# A nanobody interface with a YCII-related protein

The target is a YCII-related domain-containing protein from Bacteroidota.

Target sequence: MTQYLVTGTDFTTEGALDHRMAIRPQHIDMMKNLKESGNFLLGGAFLDEQGIMRGSSLVLQFETESDLQKWMSEEPYILNKVWETVDVKQYKIAQI

Starting nanobody, numbered sequentially along the chain: EVQLVESGGRLVRTGGSLRLSCAASGYTFDNSIVGWFRQAPGKEREVVAIIQWNNGNTWYADSVKGRFTISRDNAKNTVYLQMNSLKPEDTAVYYCARINFKKRGSSWALSGFYWGQGTQVTVSS

Predicted complex (target, then binder):
């Protein structure tokens, strides 16, 4: 499988955290489904100085670019505009 | 600038059918994702159906599976939502959306997210 580093940054507007938290159950369900199919390796939220979630980092893997594009088309944080910016880079986890 | 114009929303009875249209003007980026979203009064906007522009793959929310069909006509730059067996809980403003990604080498970045103004669908009991 090809690995990808996904970086999503939230909006900085008022209510951004509340919106993230409202959509988070759908996002977590998506991540659980990806984990069950072997497509989820690691994920977490970026925190600000006050410990507040302001973005996400995911390491995902897919057999084909078409499978990656399917995920991009279905990701709740993309579809519901939790993330203002989204960057997906081909990635290789270091073996140490 | 991409403009999206929804049409076809109206009042219909429970069990009825309705077809929504969304016409787009402007340029599309490769690997566009196009979809229908809805927002009922007092609720957050939710995804209803999506279609990947480049290959036509579709996805549906569980609440509409088997009743709604998304399709597109590339020549007309138009996406459709056929809604059958309508229920009062389908009452909402329906929005067409286009989500674009730009590929640069082996990476992807969100390059645009565009909404229409919405069309009202009301399903009476």
């Amino acid at each position: 499988m090809t690995q990808y580093l996904v970086t999503g940054t939230d909006f900085t507007t008022e209510g951004a955290l509340d919106h993230r938290m409202a959509i988070r159950p759908q996002h977590i369900d998506m991540m659980k489904n990806l984990k069950e199919s072997g497509n989820f390796l690691l994920g977490g939220a970026f925190l600000d100085e006050q410990g507040i979630m302001r973005g996400s980092s995911l390491v995902l893997q897919f057999e084909t670019e078409s499978d990656l594009q399917k995920w991009m088309s279905e990701e709740p944080y993309i579809l519901n505009k939790v993330w203002e910016t989204v960057d997906v880079k081909q990635y290789k986890i270091a073996q140490i | 600038e991409v403009q999206l114009v929804e049409s076809g929303g109206r009042l219909v009875r429970t069990g009825g059918s309705l077809r929504l249209s969304c016409a787009a003007s402007g340029y599309t980026f490769d690997n566009s994702i196009v979809g229908w979203f809805r927002q009922a009064p007092g609720k957050e906007r939710e995804v209803v159906a999506i279609i990947q522009w480049n290959n036509g793959n579709t996805w549906y929310a569980d609440s509409v599976k088997g009743r709604f069909t998304i399709s597109r006509d590339n020549a007309k730059n138009t996406v459709y939502l056929q809604m059958n067996s309508l229920k009062p809980e389908d009452t909402a403003v329906y929005y067409c959306a286009r989500i674009n990604f730009k590929k640069r080498g082996s990476s992807w970045a969100l390059s645009g997210f565009y909404w229409g103004q919405g069309t009202q669908v009301t399903v009476s009991s």

All structures and outcomes described here are computed predictions, and none has been checked by experiment.

## CDR3 and CDR2 along the target's strand and helices

The first candidate carries S106H/W108L in CDR3. Ser106 rests against target Gln90, while Trp108 contacts target Glu65, Gln69, Met72 and Val88 and pairs with the Val88 backbone. The candidate is predicted to bind more weakly, so the starting design remains the current lead. No reliable pose emerges. Leucine may fill the tryptophan's site poorly, but the two changes cannot be separated.

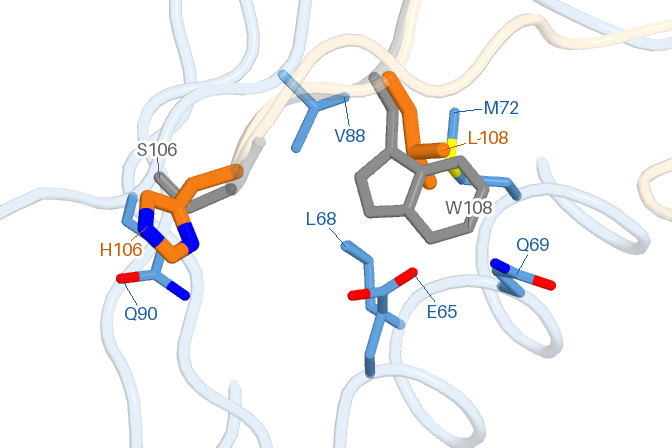
S106H/W108L near target Glu65, Met72, Val88 and Gln90, with old side chains gray, new ones orange and target residues blue. Each close-up shows one of several predicted models, with close polar atoms joined by dashes; the discussion ignores those that don't recur across predictions.

Q52L replaces a CDR2 glutamine that touches target Gln69 and Ser73 and hydrogen-bonds to the Gln69 backbone. The predicted effect is negative. Leu52 keeps only the Gln69 packing. Binder Ile33 gains target Met72, but binder Val47, Ile50 and Phe101 lose target Leu79, Ser73 and Ile78, respectively. The missing hydrogen bond and looser packing may both contribute.

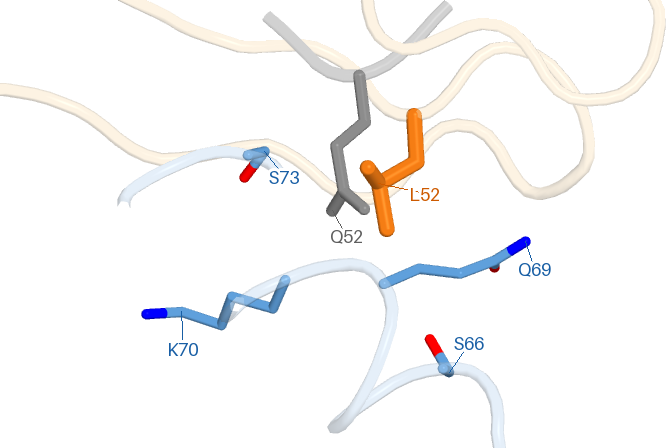
Q52L beside target Gln69 and Ser73.

In L110Y/F113A, the original Leu110 lies against target Val86, their backbones hydrogen-bonded, and Phe113 covers target Leu79 and Lys81. This is a far poorer predicted binder, with no dependable placement. Tyrosine could crowd the strand pairing, while alanine offers little of phenylalanine's nonpolar surface.

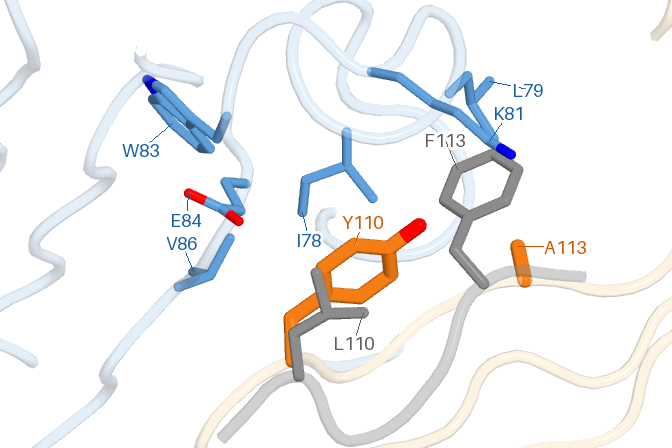
L110Y/F113A with target Leu79, Lys81 and Val86.

Q52L/A109T/F113D alters Gln52 and Phe113, with the contacts just described, and Ala109, which grazes target Val86 and Asp87. The combination is computed to be strongly unfavorable, and its contacts are uncertain. Q52L is already costly alone, and a carboxylate beside target Leu79 plausibly adds a desolvation penalty.

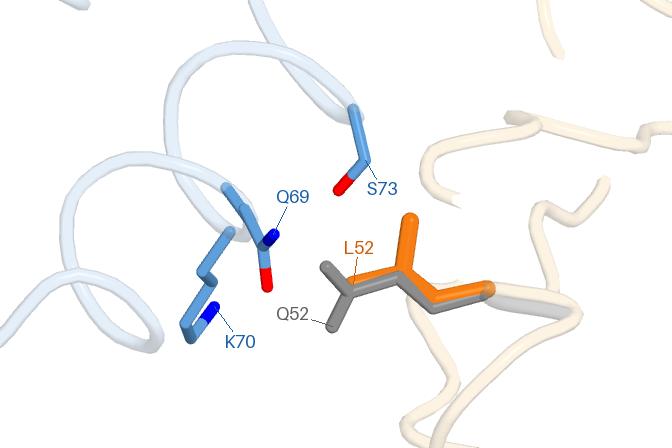
Q52L near target Gln69, Lys70 and Ser73, with the candidate superimposed on the lead's pose.

I50F/Q52R/F113G again changes Gln52 and Phe113, now with Ile50, which meets target Ser73, Glu74 and Leu79. Binding is predicted to be much weaker. Without a trustworthy pose, crowding in CDR2 and loss of the Phe113 ring are both possible causes.

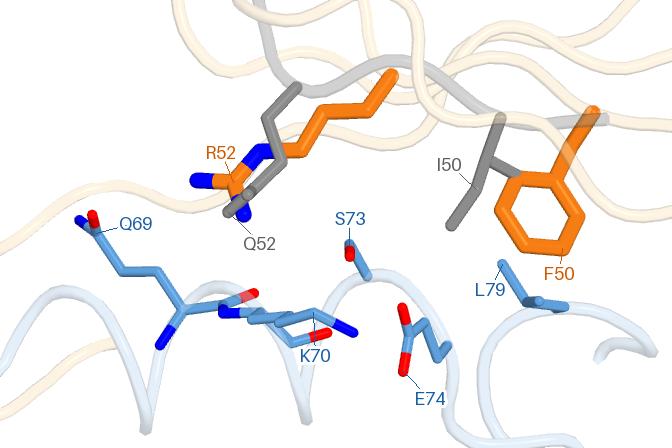
I50F/Q52R facing target Gln69, Ser73, Glu74 and Leu79.

N55F/L110F substitutes Asn55, which just brushes target Ser66, and Leu110, the partner of target Val86. The predicted effect is strongly negative, and the binding geometry is unresolved. Both candidates with an aromatic residue at 110 fare badly, suggesting limited room there, although neither isolates that change.

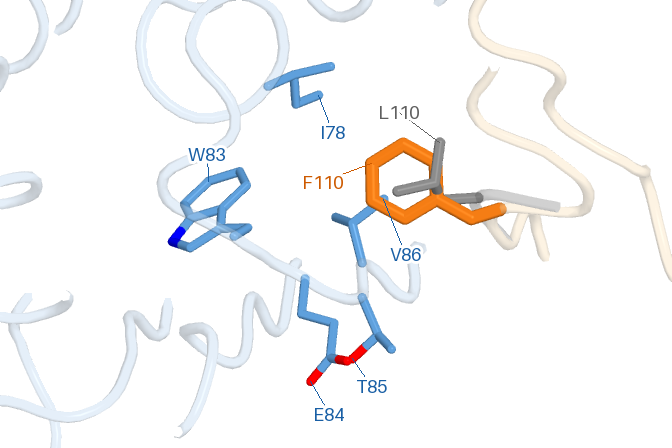
L110F near target Ile78, Trp83 and Val86.

## The CDR2 rim and the patch around target Leu79

N54T changes an asparagine in marginal contact with target Gln69. Predicted binding is essentially unchanged, and the change is not kept. Thr54 makes no persistent contact, consistent with a position that contributes little in this design.

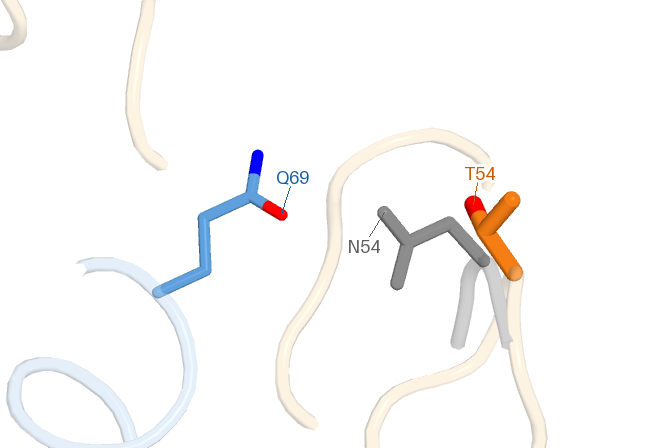
N54T next to target Gln69.

I99M exchanges a CDR3 isoleucine that leans on target Leu79. This single change is computed to be highly unfavorable and leaves no well-defined complex. Both side chains are hydrophobic, so shape probably matters: compact, branched isoleucine may brace this patch in a way that flexible methionine cannot.

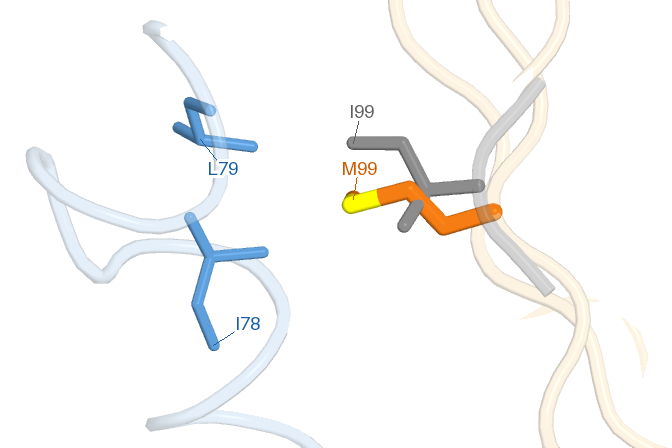
I99M beside target Ile78 and Leu79.

W59N replaces a CDR2 tryptophan lying against target Glu74. The candidate is predicted to bind more tightly and becomes the current lead. Asn59 only skims Glu74, and binder Gln52 loses its hydrogen bond to the target Gln69 backbone, so the contacts do not explain the gain. Perhaps a smaller polar neighbor leaves the carboxylate better hydrated.

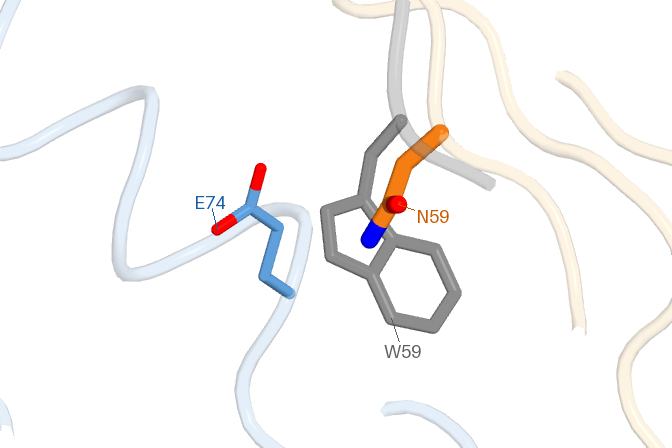
W59N opposite target Glu74.

## CDR3 between target Met72 and Gln90

S107N alters a serine that sits against target Lys89. The predicted effect is neutral, and the lead keeps serine. Asn107 preserves that contact and adds a hydrogen bond to the target Gln90 backbone, which may merely replace a bond to water.

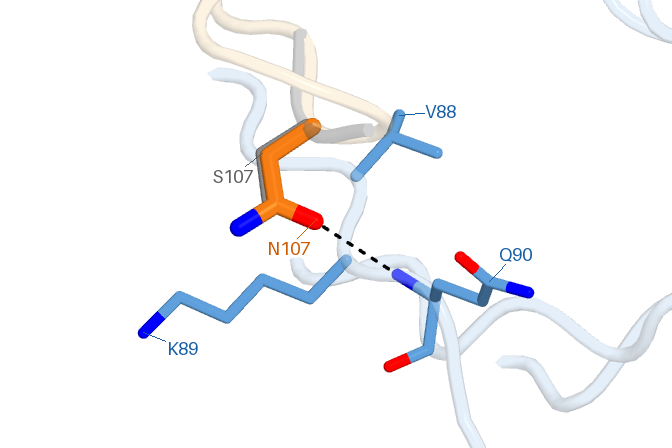
S107N along target Val88, Lys89 and Gln90.

F101W/W108Y/F113K changes three aromatic residues. Phe101 nestles among target Met72, Ile78 and Val86, and Phe113 covers target Leu79 and Lys81. In this lead, Trp108 touches target Glu65, Gln69 and Met72, hydrogen-bonds to Glu65 and pairs with the target Val88 backbone. The result is a much poorer predicted binder that cannot be placed with confidence. Extra bulk at 101, a buried hydroxyl at 108 or a positive charge near target Lys81 could each be responsible.

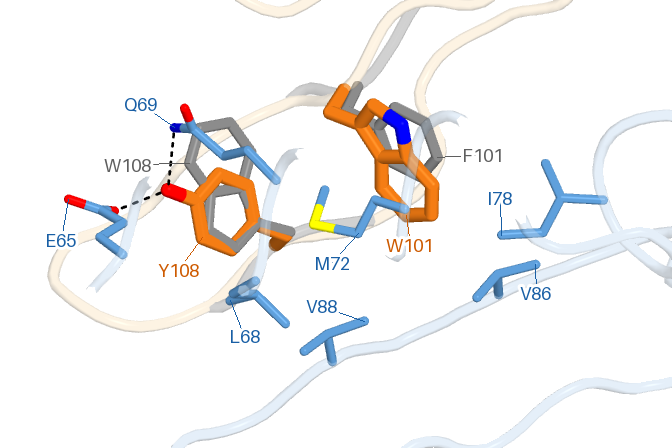
F101W/W108Y among target Glu65, Met72, Ile78, Val86 and Val88.

N31T/W108F changes the same tryptophan together with Asn31 of CDR1, which has no stable target contact in the current lead. The pair is computed to be favorable, and both changes are carried forward. Thr31 likewise makes no lasting contact, and binder Val47 loses target Leu79. Phe108 gives up the hydrogen bond to target Glu65 but keeps the packing and backbone pairing, and it also lies against target Leu68 and Val88. A better nonpolar fit is a likely explanation, though a contribution from N31T cannot be excluded.

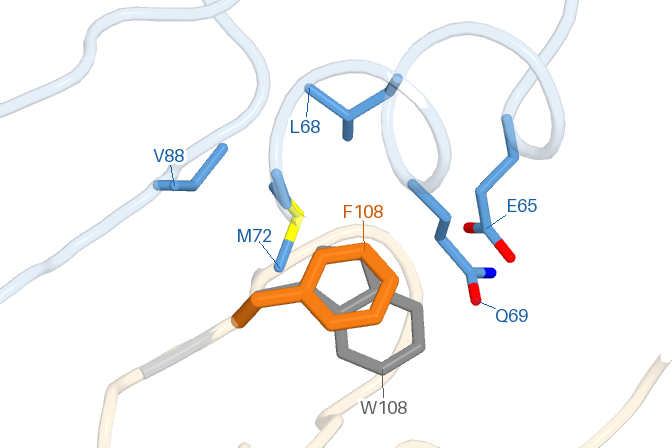
W108F surrounded by target Glu65, Leu68, Gln69, Met72 and Val88.

S107N returns on this new lead, where Ser107 still contacts target Lys89. Predicted binding stays about level, and the change is set aside. The hydrogen bond to the target Gln90 backbone reappears, and binder Ile99 gains contact with target Leu79, but neither seems to add much.

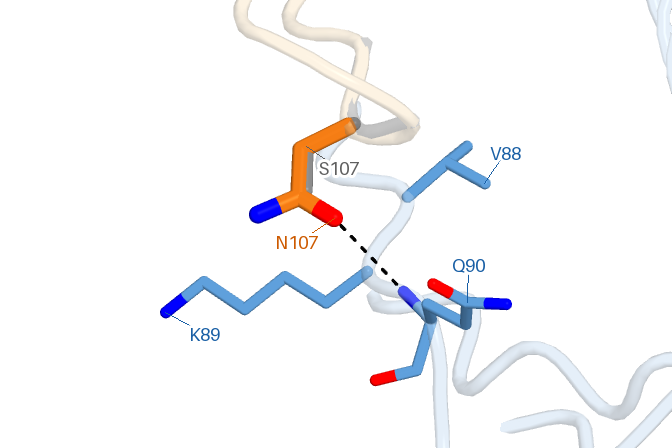
S107N beside target Val88, Lys89 and Gln90.

I99S/S107Y replaces Ile99, here resting on target Ile78, and Ser107 beside target Lys89. The candidate is predicted to bind far more weakly and yields no credible pose. Losing the isoleucine is a plausible cause given I99M, although the bulky tyrosine may also interfere.

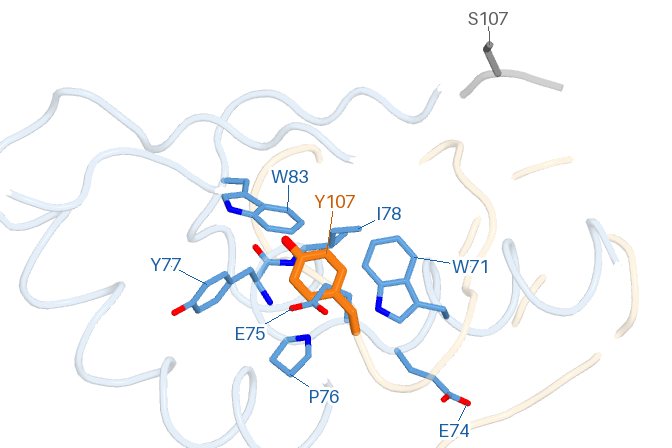
S107Y with the candidate superimposed on the lead's pose, showing target residues including Trp71, Tyr77, Ile78 and Trp83.

## CDR2 along the helix from target Ser66 to Glu74

I50Q changes an isoleucine that now makes only light contact with target Ser73 and Leu79. The predicted effect is sharply negative. Gln50 touches target Lys70 and hydrogen-bonds to target Ser73, binder Gln52 bonds to target Ser66, and binder Ile33 reaches target Gln69. Meanwhile, binder Gln52, Asn59 and Phe101 lose target Ser73, Glu74 and Ile78, respectively. The nanobody appears to shift along the helix, gaining polar contacts that do not repay the lost packing.

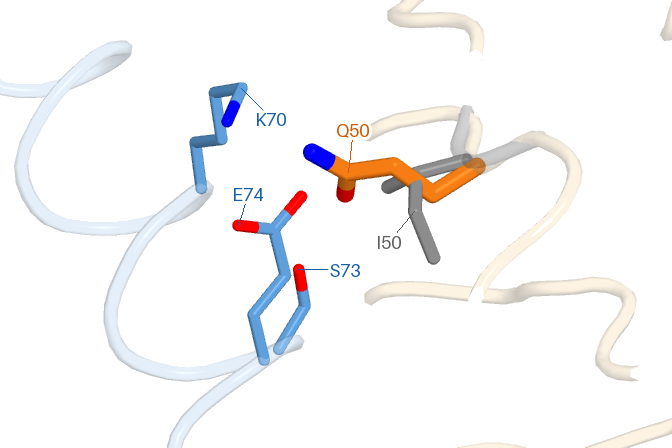
I50Q near target Lys70, Ser73 and Glu74, with the lead superimposed on the candidate's pose.

N55L/N59S/S107N alters Asn55 at the fringe of target Ser66, Asn59 against target Glu74, and Ser107 against target Lys89. This candidate is a better predicted binder and becomes the current lead. Leu55 settles onto target Ser66 and Gln69, Ser59 keeps the Glu74 contact, and Asn107 retains Lys89 while bonding to the target Gln90 backbone. Binder Gln52 also regains target Gln69. Since S107N alone is neutral, the benefit probably involves CDR2, but the roles of Leu55 and Ser59 are not separated.

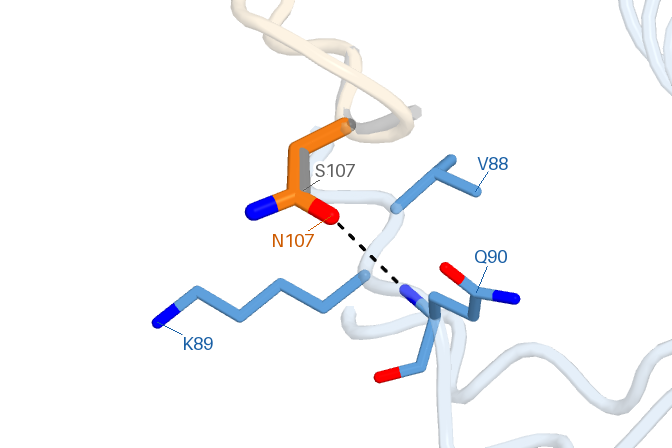
S107N against target Val88, Lys89 and Gln90.

## The whole interface

The best design overall carries N31T/N55L/W59S/S107N/W108F and is predicted to bind far more tightly than the starting nanobody, with a confidently modelled interface.

Final sequence: EVQLVESGGRLVRTGGSLRLSCAASGYTFDTSIVGWFRQAPGKEREVVAIIQWNLGNTSYADSVKGRFTISRDNAKNTVYLQMNSLKPEDTAVYYCARINFKKRGSNFALSGFYWGQGTQVTVSS

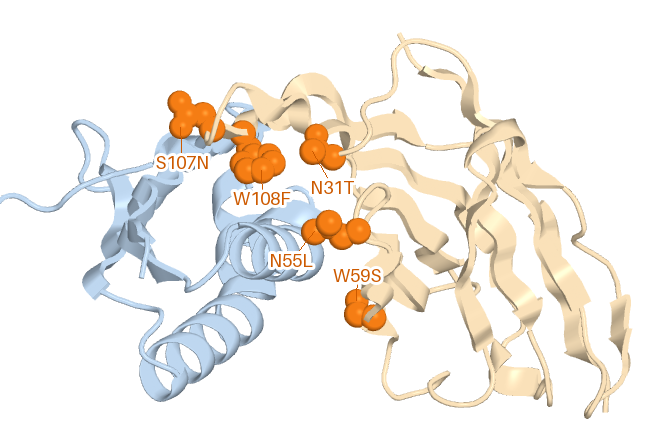
The final complex, with the target pale blue, the binder pale orange and side chains that differ from the start as orange spheres.

The predictions favor a CDR3 that pairs with the target's strand, through backbone hydrogen bonds from binder positions 108 and 110 to target Val88 and Val86. Nonpolar side chains fill the space alongside: Phe108 against target Leu68 and Met72, Phe101 among target Met72, Ile78 and Val86, and Leu110 on Val86. Branched Val47, Ile50 and Ile99 of the binder gather around target Leu79, with Phe113 nearby on target Lys81.

At the edges, the favored design has a small polar residue at 59 facing target Glu74, and Gln52 and Leu55 against the helix at target Gln69. Binder Lys103, which is never varied, forms a salt bridge with target Glu65. Position 107 accepts serine or asparagine, and 54 accepts asparagine or threonine.

The clearest substitutions to avoid are methionine at 99, glutamine at 50 and leucine at 52, each computed to be unfavorable alone. Combined changes also caution against aromatic residues at 110, leucine or tyrosine at 108, and removing Phe113. On this target, the predictions favor preserving well-fitted nonpolar packing over simply adding hydrogen bonds.